Changes to a nanobody against a DUF559 domain-containing protein

The target, a DUF559 domain-containing protein from Alphaproteobacteria: MPARVEKSKTAFARSLRRRMTTAEEMLWRALRGKKFANLKFRRQVPIGRFVVDFLCVERRFVVELDGAPHEALEQQDHDALRDAYLRERGYRILRLKNDVVIGGGDIALDMIREAIMQGE

The starting nanobody: QVQLVESGGGLVQAGGSLRLSCAASGFTVSSYSMGWYRQAPGKQRELVAAILPSGKTYYADFVKGRFTISRGNAKNTVYLQMNSLSVEDTAVYYCATLGTIVPSDRDRGYWGQGTQVTVSS

The site centred on a target strand, I93 to K97, and a helical face carrying I107, D110, M111 and E114. The binder's CDR3 paired with the strand through backbone hydrogen bonds, while CDR1 and CDR2 met the helix.

Every structure and outcome here was computed, and none was measured. Numbering runs sequentially along each chain, without an antibody scheme, and residues belong to the binder unless assigned to the target. Each candidate was compared with the parent sequence, the best design up to that point.

1. Changing Y to H at position 58 and V to I at position 102 left predicted binding about the same, so the parent sequence stayed. In CDR2, histidine preserved tyrosine's contacts with target I107 and D110 and added target D106. In CDR3, I102 lost valine's backbone hydrogen bond to target I93.

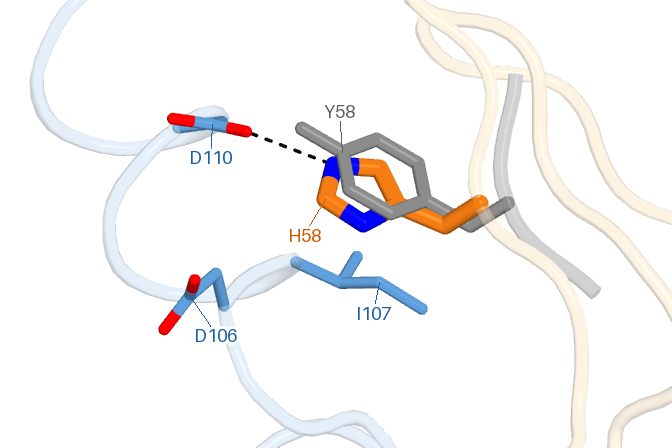
Y to H at position 58, with the old side chain gray, the new one orange, and target D106, I107 and D110 blue. Only one of the repeated predictions is pictured each time, with dashes for its possible hydrogen bonds; the discussion ignores those that don't recur across predictions.

2. Changing V to I at position 102 and G to M at position 109 was predicted to strengthen binding, and both changes were carried forward. I102 kept the backbone bond and packed against target D83, R87 and I93. Further along CDR3, methionine lay across target R95, L96 and K97, where glycine had only grazed the lysine. Added nonpolar contact probably helped, though neither change was tested alone.

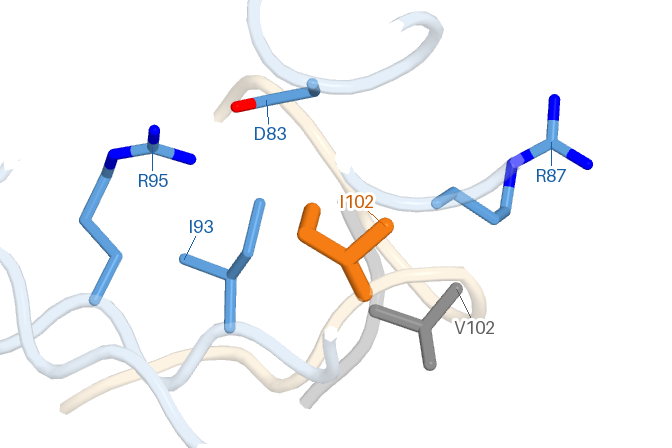
V to I at position 102, with target D83, R87, I93 and R95.

3. Changing M to D at position 109 was predicted to weaken binding greatly and was discarded. The complex could not be modelled reliably. A short, charged side chain may be a poor substitute for methionine against target L96 and the hydrocarbon stems of target R95 and K97.

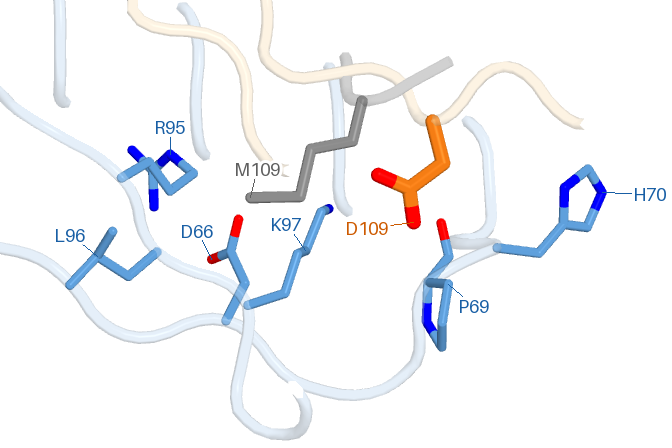
M to D at position 109, with target D66, R95, L96 and K97.

4. Changing K to P at position 56, T to V at position 100, R to K at position 106 and R to H at position 108 made little difference to predicted binding, and none was kept. Position 56 lost its salt bridge to target D110, and position 108 its hydrogen bond to target Q76. V100 maintained the strand pairing, while position 106 no longer held a positive charge near target R87. Gains and losses may have cancelled.

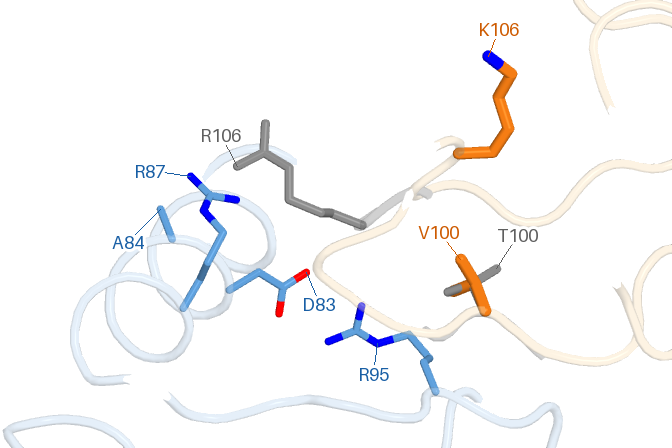
T to V at position 100 and R to K at position 106, with target D83, R87 and R95.

5. Changing T to V at position 100 alone was predicted to strengthen binding, giving a new parent sequence. Both residues made the same backbone bond to target R95, so the local contacts did not explain the gain. Valine may suit the paired strand by keeping threonine's branched shape without a hydroxyl to satisfy.

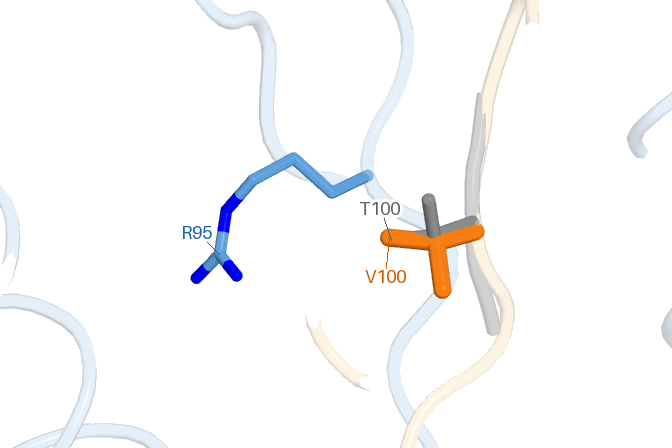
T to V at position 100, beside target R95.

6. The candidate with L to K at position 52 and Y to N at position 58 was predicted to bind far more weakly and was dropped. Leucine had touched target I107, D110, M111 and E114, whereas lysine reached only the last. Asparagine gave up tyrosine's contacts with target G103 and G104 but bonded to target D110. Poorer coverage of the helix's nonpolar patch was a likely cost.

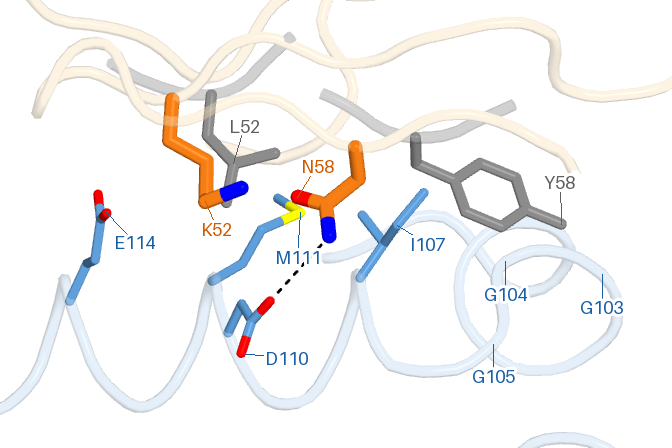
L to K at position 52 and Y to N at position 58, with target G103, I107, D110, M111 and E114.

7. Changing V to I at position 100, I to V at position 102, P to K at position 103 and M to D at position 109 was predicted to weaken binding, so the parent sequence stood. The strand pairing survived, but proline's packing against target R87 faded. D109 formed a salt bridge with target K97 yet sat near target D66, where repulsion may have offset the attraction.

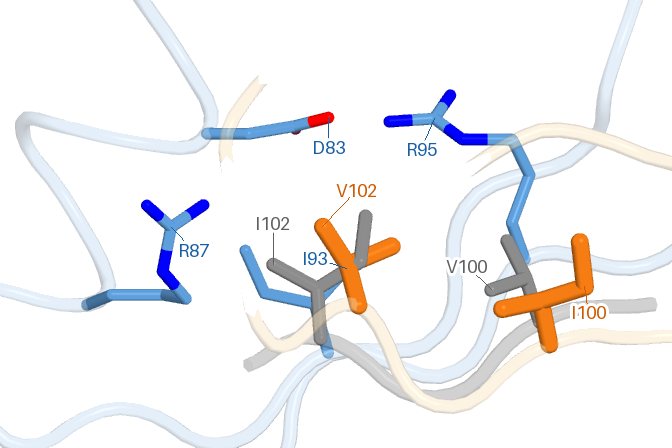
I to V at position 102 and V to I at position 100, with target D83, R87, I93 and R95.

8. Changing S to G at position 33 and K to R at position 56 weakened predicted binding, and neither was retained. In CDR1, glycine lost serine's contact with target M111. Arginine kept the salt bridge to target D110 but approached the positively charged target R113. Either effect could have contributed.

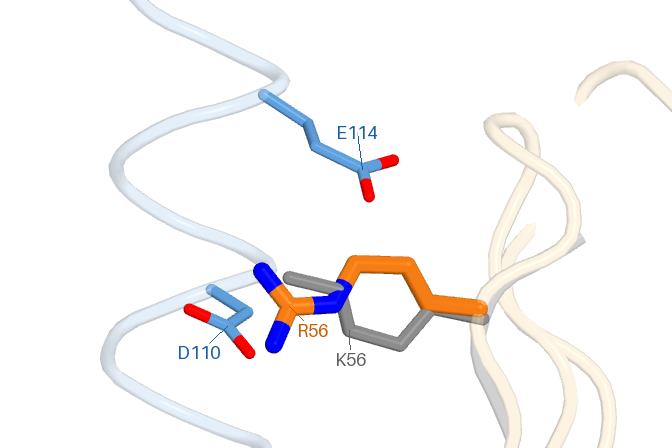
K to R at position 56, with target D110 and E114.

9. Changing P to Y at position 53 was predicted to weaken binding sharply and was set aside. Proline had only brushed target E114, while tyrosine packed against it and hydrogen-bonded to the backbone of target E114 and A115. These additions did not explain the loss. L52 lost contact with target I107, suggesting that the rigid proline had helped shape CDR2.

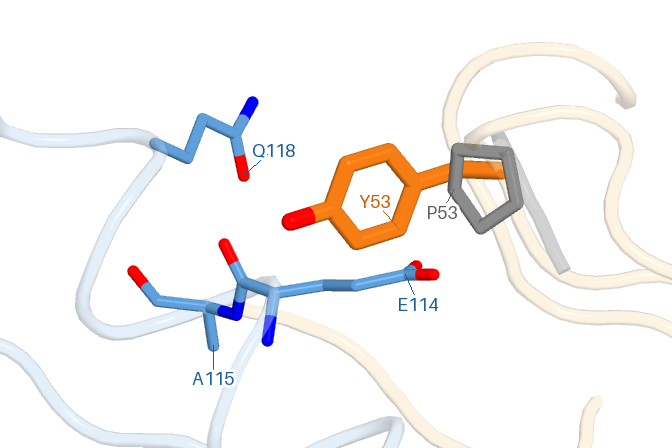
P to Y at position 53, with target E114, A115 and Q118.

10. Together, S to G at position 54, T to L at position 97, I to T at position 102 and M to W at position 109 were predicted to weaken binding greatly and were discarded. Position 54 lost its hydrogen bonds to target E114, and position 102 its packing and backbone bond with target I93. Those losses were plausible causes, since position 97 remained marginal and tryptophan still covered the target strand.

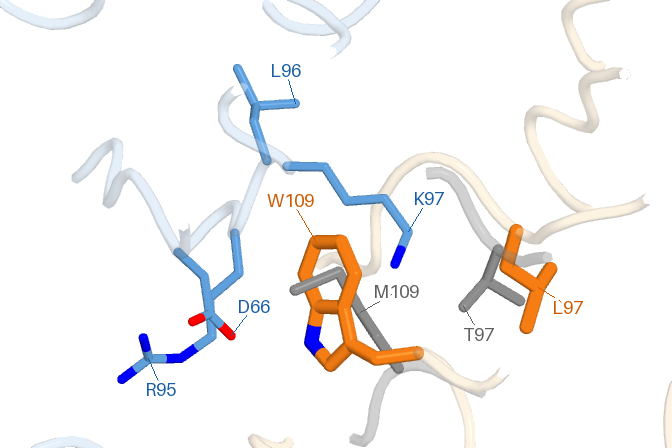
M to W at position 109 and T to L at position 97, with target D66, R95, L96 and K97.

11. Changing S to L at position 33, T to I at position 57, Y to H at position 58 and P to R at position 103 was predicted to strengthen binding, and all four entered the parent sequence. L33 extended serine's contact with target M111 to target V100 and I107, a nonpolar patch suited to leucine. H58 bonded to the backbone of target G104 as well as G103, while I57 made only slight contact. R103 lost proline's packing against target R87, but binder D105 gained a salt bridge there. No single change could be credited.

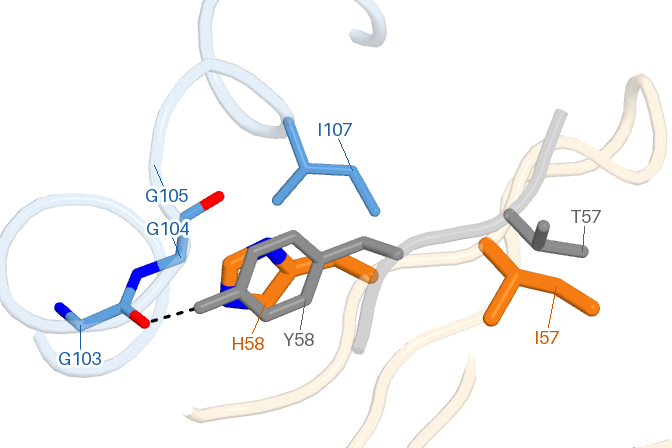
Y to H at position 58 and T to I at position 57, with target G103, G104, G105 and I107.

12. Changing L to Y at position 52, G to M at position 99, I to N at position 102 and R to Y at position 103 was predicted to weaken binding severely, and none was kept. No dependable arrangement emerged. Crowding near target M111, which both L52 and G99 had faced, or loss of isoleucine's packing might have been responsible.

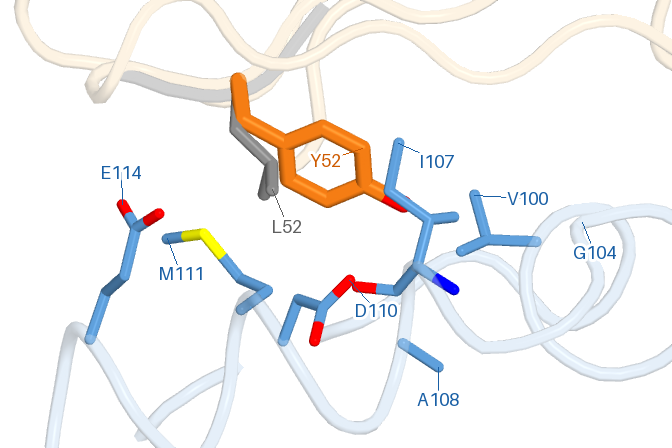
L to Y at position 52, laid onto the parent sequence's pose, with target I107, D110, M111 and E114.

13. With P to L at position 53 and G to T at position 99, predicted binding was much weaker, and the parent sequence remained. The binder could not be placed with confidence. Proline had rested against target M111 and glycine had lain close to the target strand, so these larger residues may have distorted a close fit.

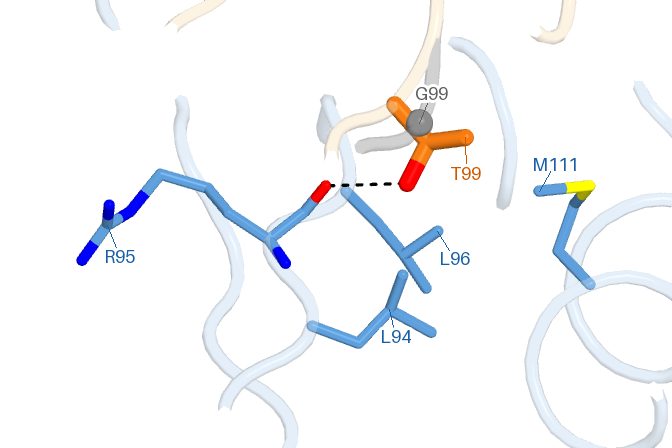
G to T at position 99, with target L94, R95, L96 and M111.

14. Changing G to A at position 99 left predicted binding essentially unchanged and was not adopted. Alanine packed against target L96 and M111, which glycine had scarcely reached. There appeared to be room for a methyl group, but no clear benefit.

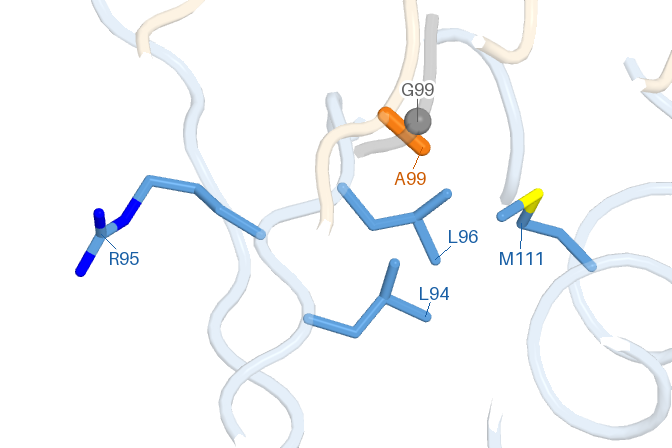
G to A at position 99, with target L94, R95, L96 and M111.

15. Changing D to Y at position 105 and M to W at position 109 had little predicted effect on binding, so neither was carried forward. Tryptophan kept methionine's contacts and added packing and hydrogen bonds with target D66 and Q76. Tyrosine gave up the salt bridge to target R87, perhaps cancelling a gain.

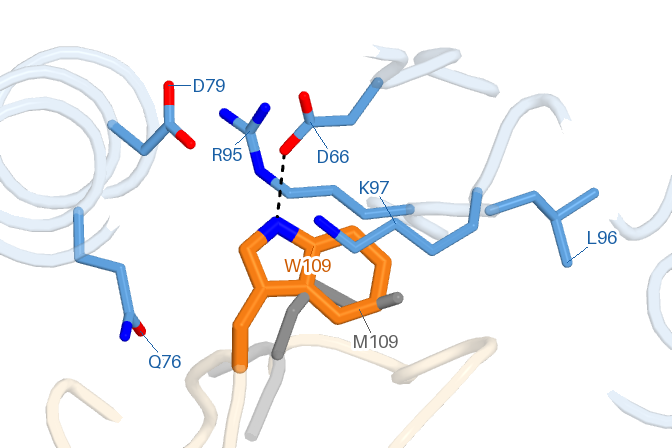
M to W at position 109, with target D66, Q76, R95, L96 and K97.

16. Changing I to F at position 101 was predicted to leave binding about level, and the parent sequence stayed. This CDR3 position exchanged contact with target A115 for target F61, R92 and I93, apparently an even trade between two ways of placing a nonpolar side chain.

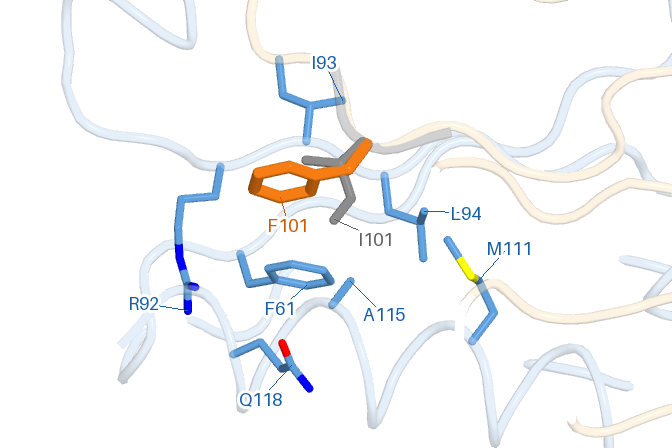
I to F at position 101, with target F61, R92, I93 and A115.

The best design was candidate 11, predicted to bind far more strongly than the start. It carried L33, I57, H58, V100, I102, R103 and M109.

Its sequence: QVQLVESGGGLVQAGGSLRLSCAASGFTVSSYLMGWYRQAPGKQRELVAAILPSGKIHYADFVKGRFTISRGNAKNTVYLQMNSLSVEDTAVYYCATLGVIIRSDRDRMYWGQGTQVTVSS

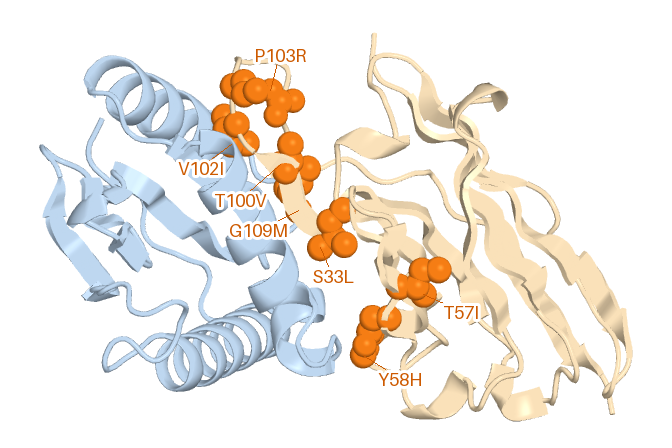
The final complex, with the target pale blue, the binder pale orange, and side chains that differ from the start as orange spheres.

Against this target, the predictions favored a CDR3 whose backbone at positions 98, 100 and 102 paired with target K97, R95 and I93. They favored branched nonpolar residues at 100 and 102, a large nonpolar residue at 109, and glycine or alanine at 99. On the helical side, the preferred design placed leucines at 33 and 52 over target I107 and M111, with proline at 53. Polar contacts lined the edge: S54 with target E114, K56 with target D110, H58 with the target's glycine loop, and D105 with target R87.

The predictions argued most directly against aspartate at 109 and tyrosine at 53. From combined changes only, they also disfavored lysine or tyrosine at 52, residues larger than alanine at 99, and polar residues at 102. Extra contacts alone did not reliably strengthen predicted binding.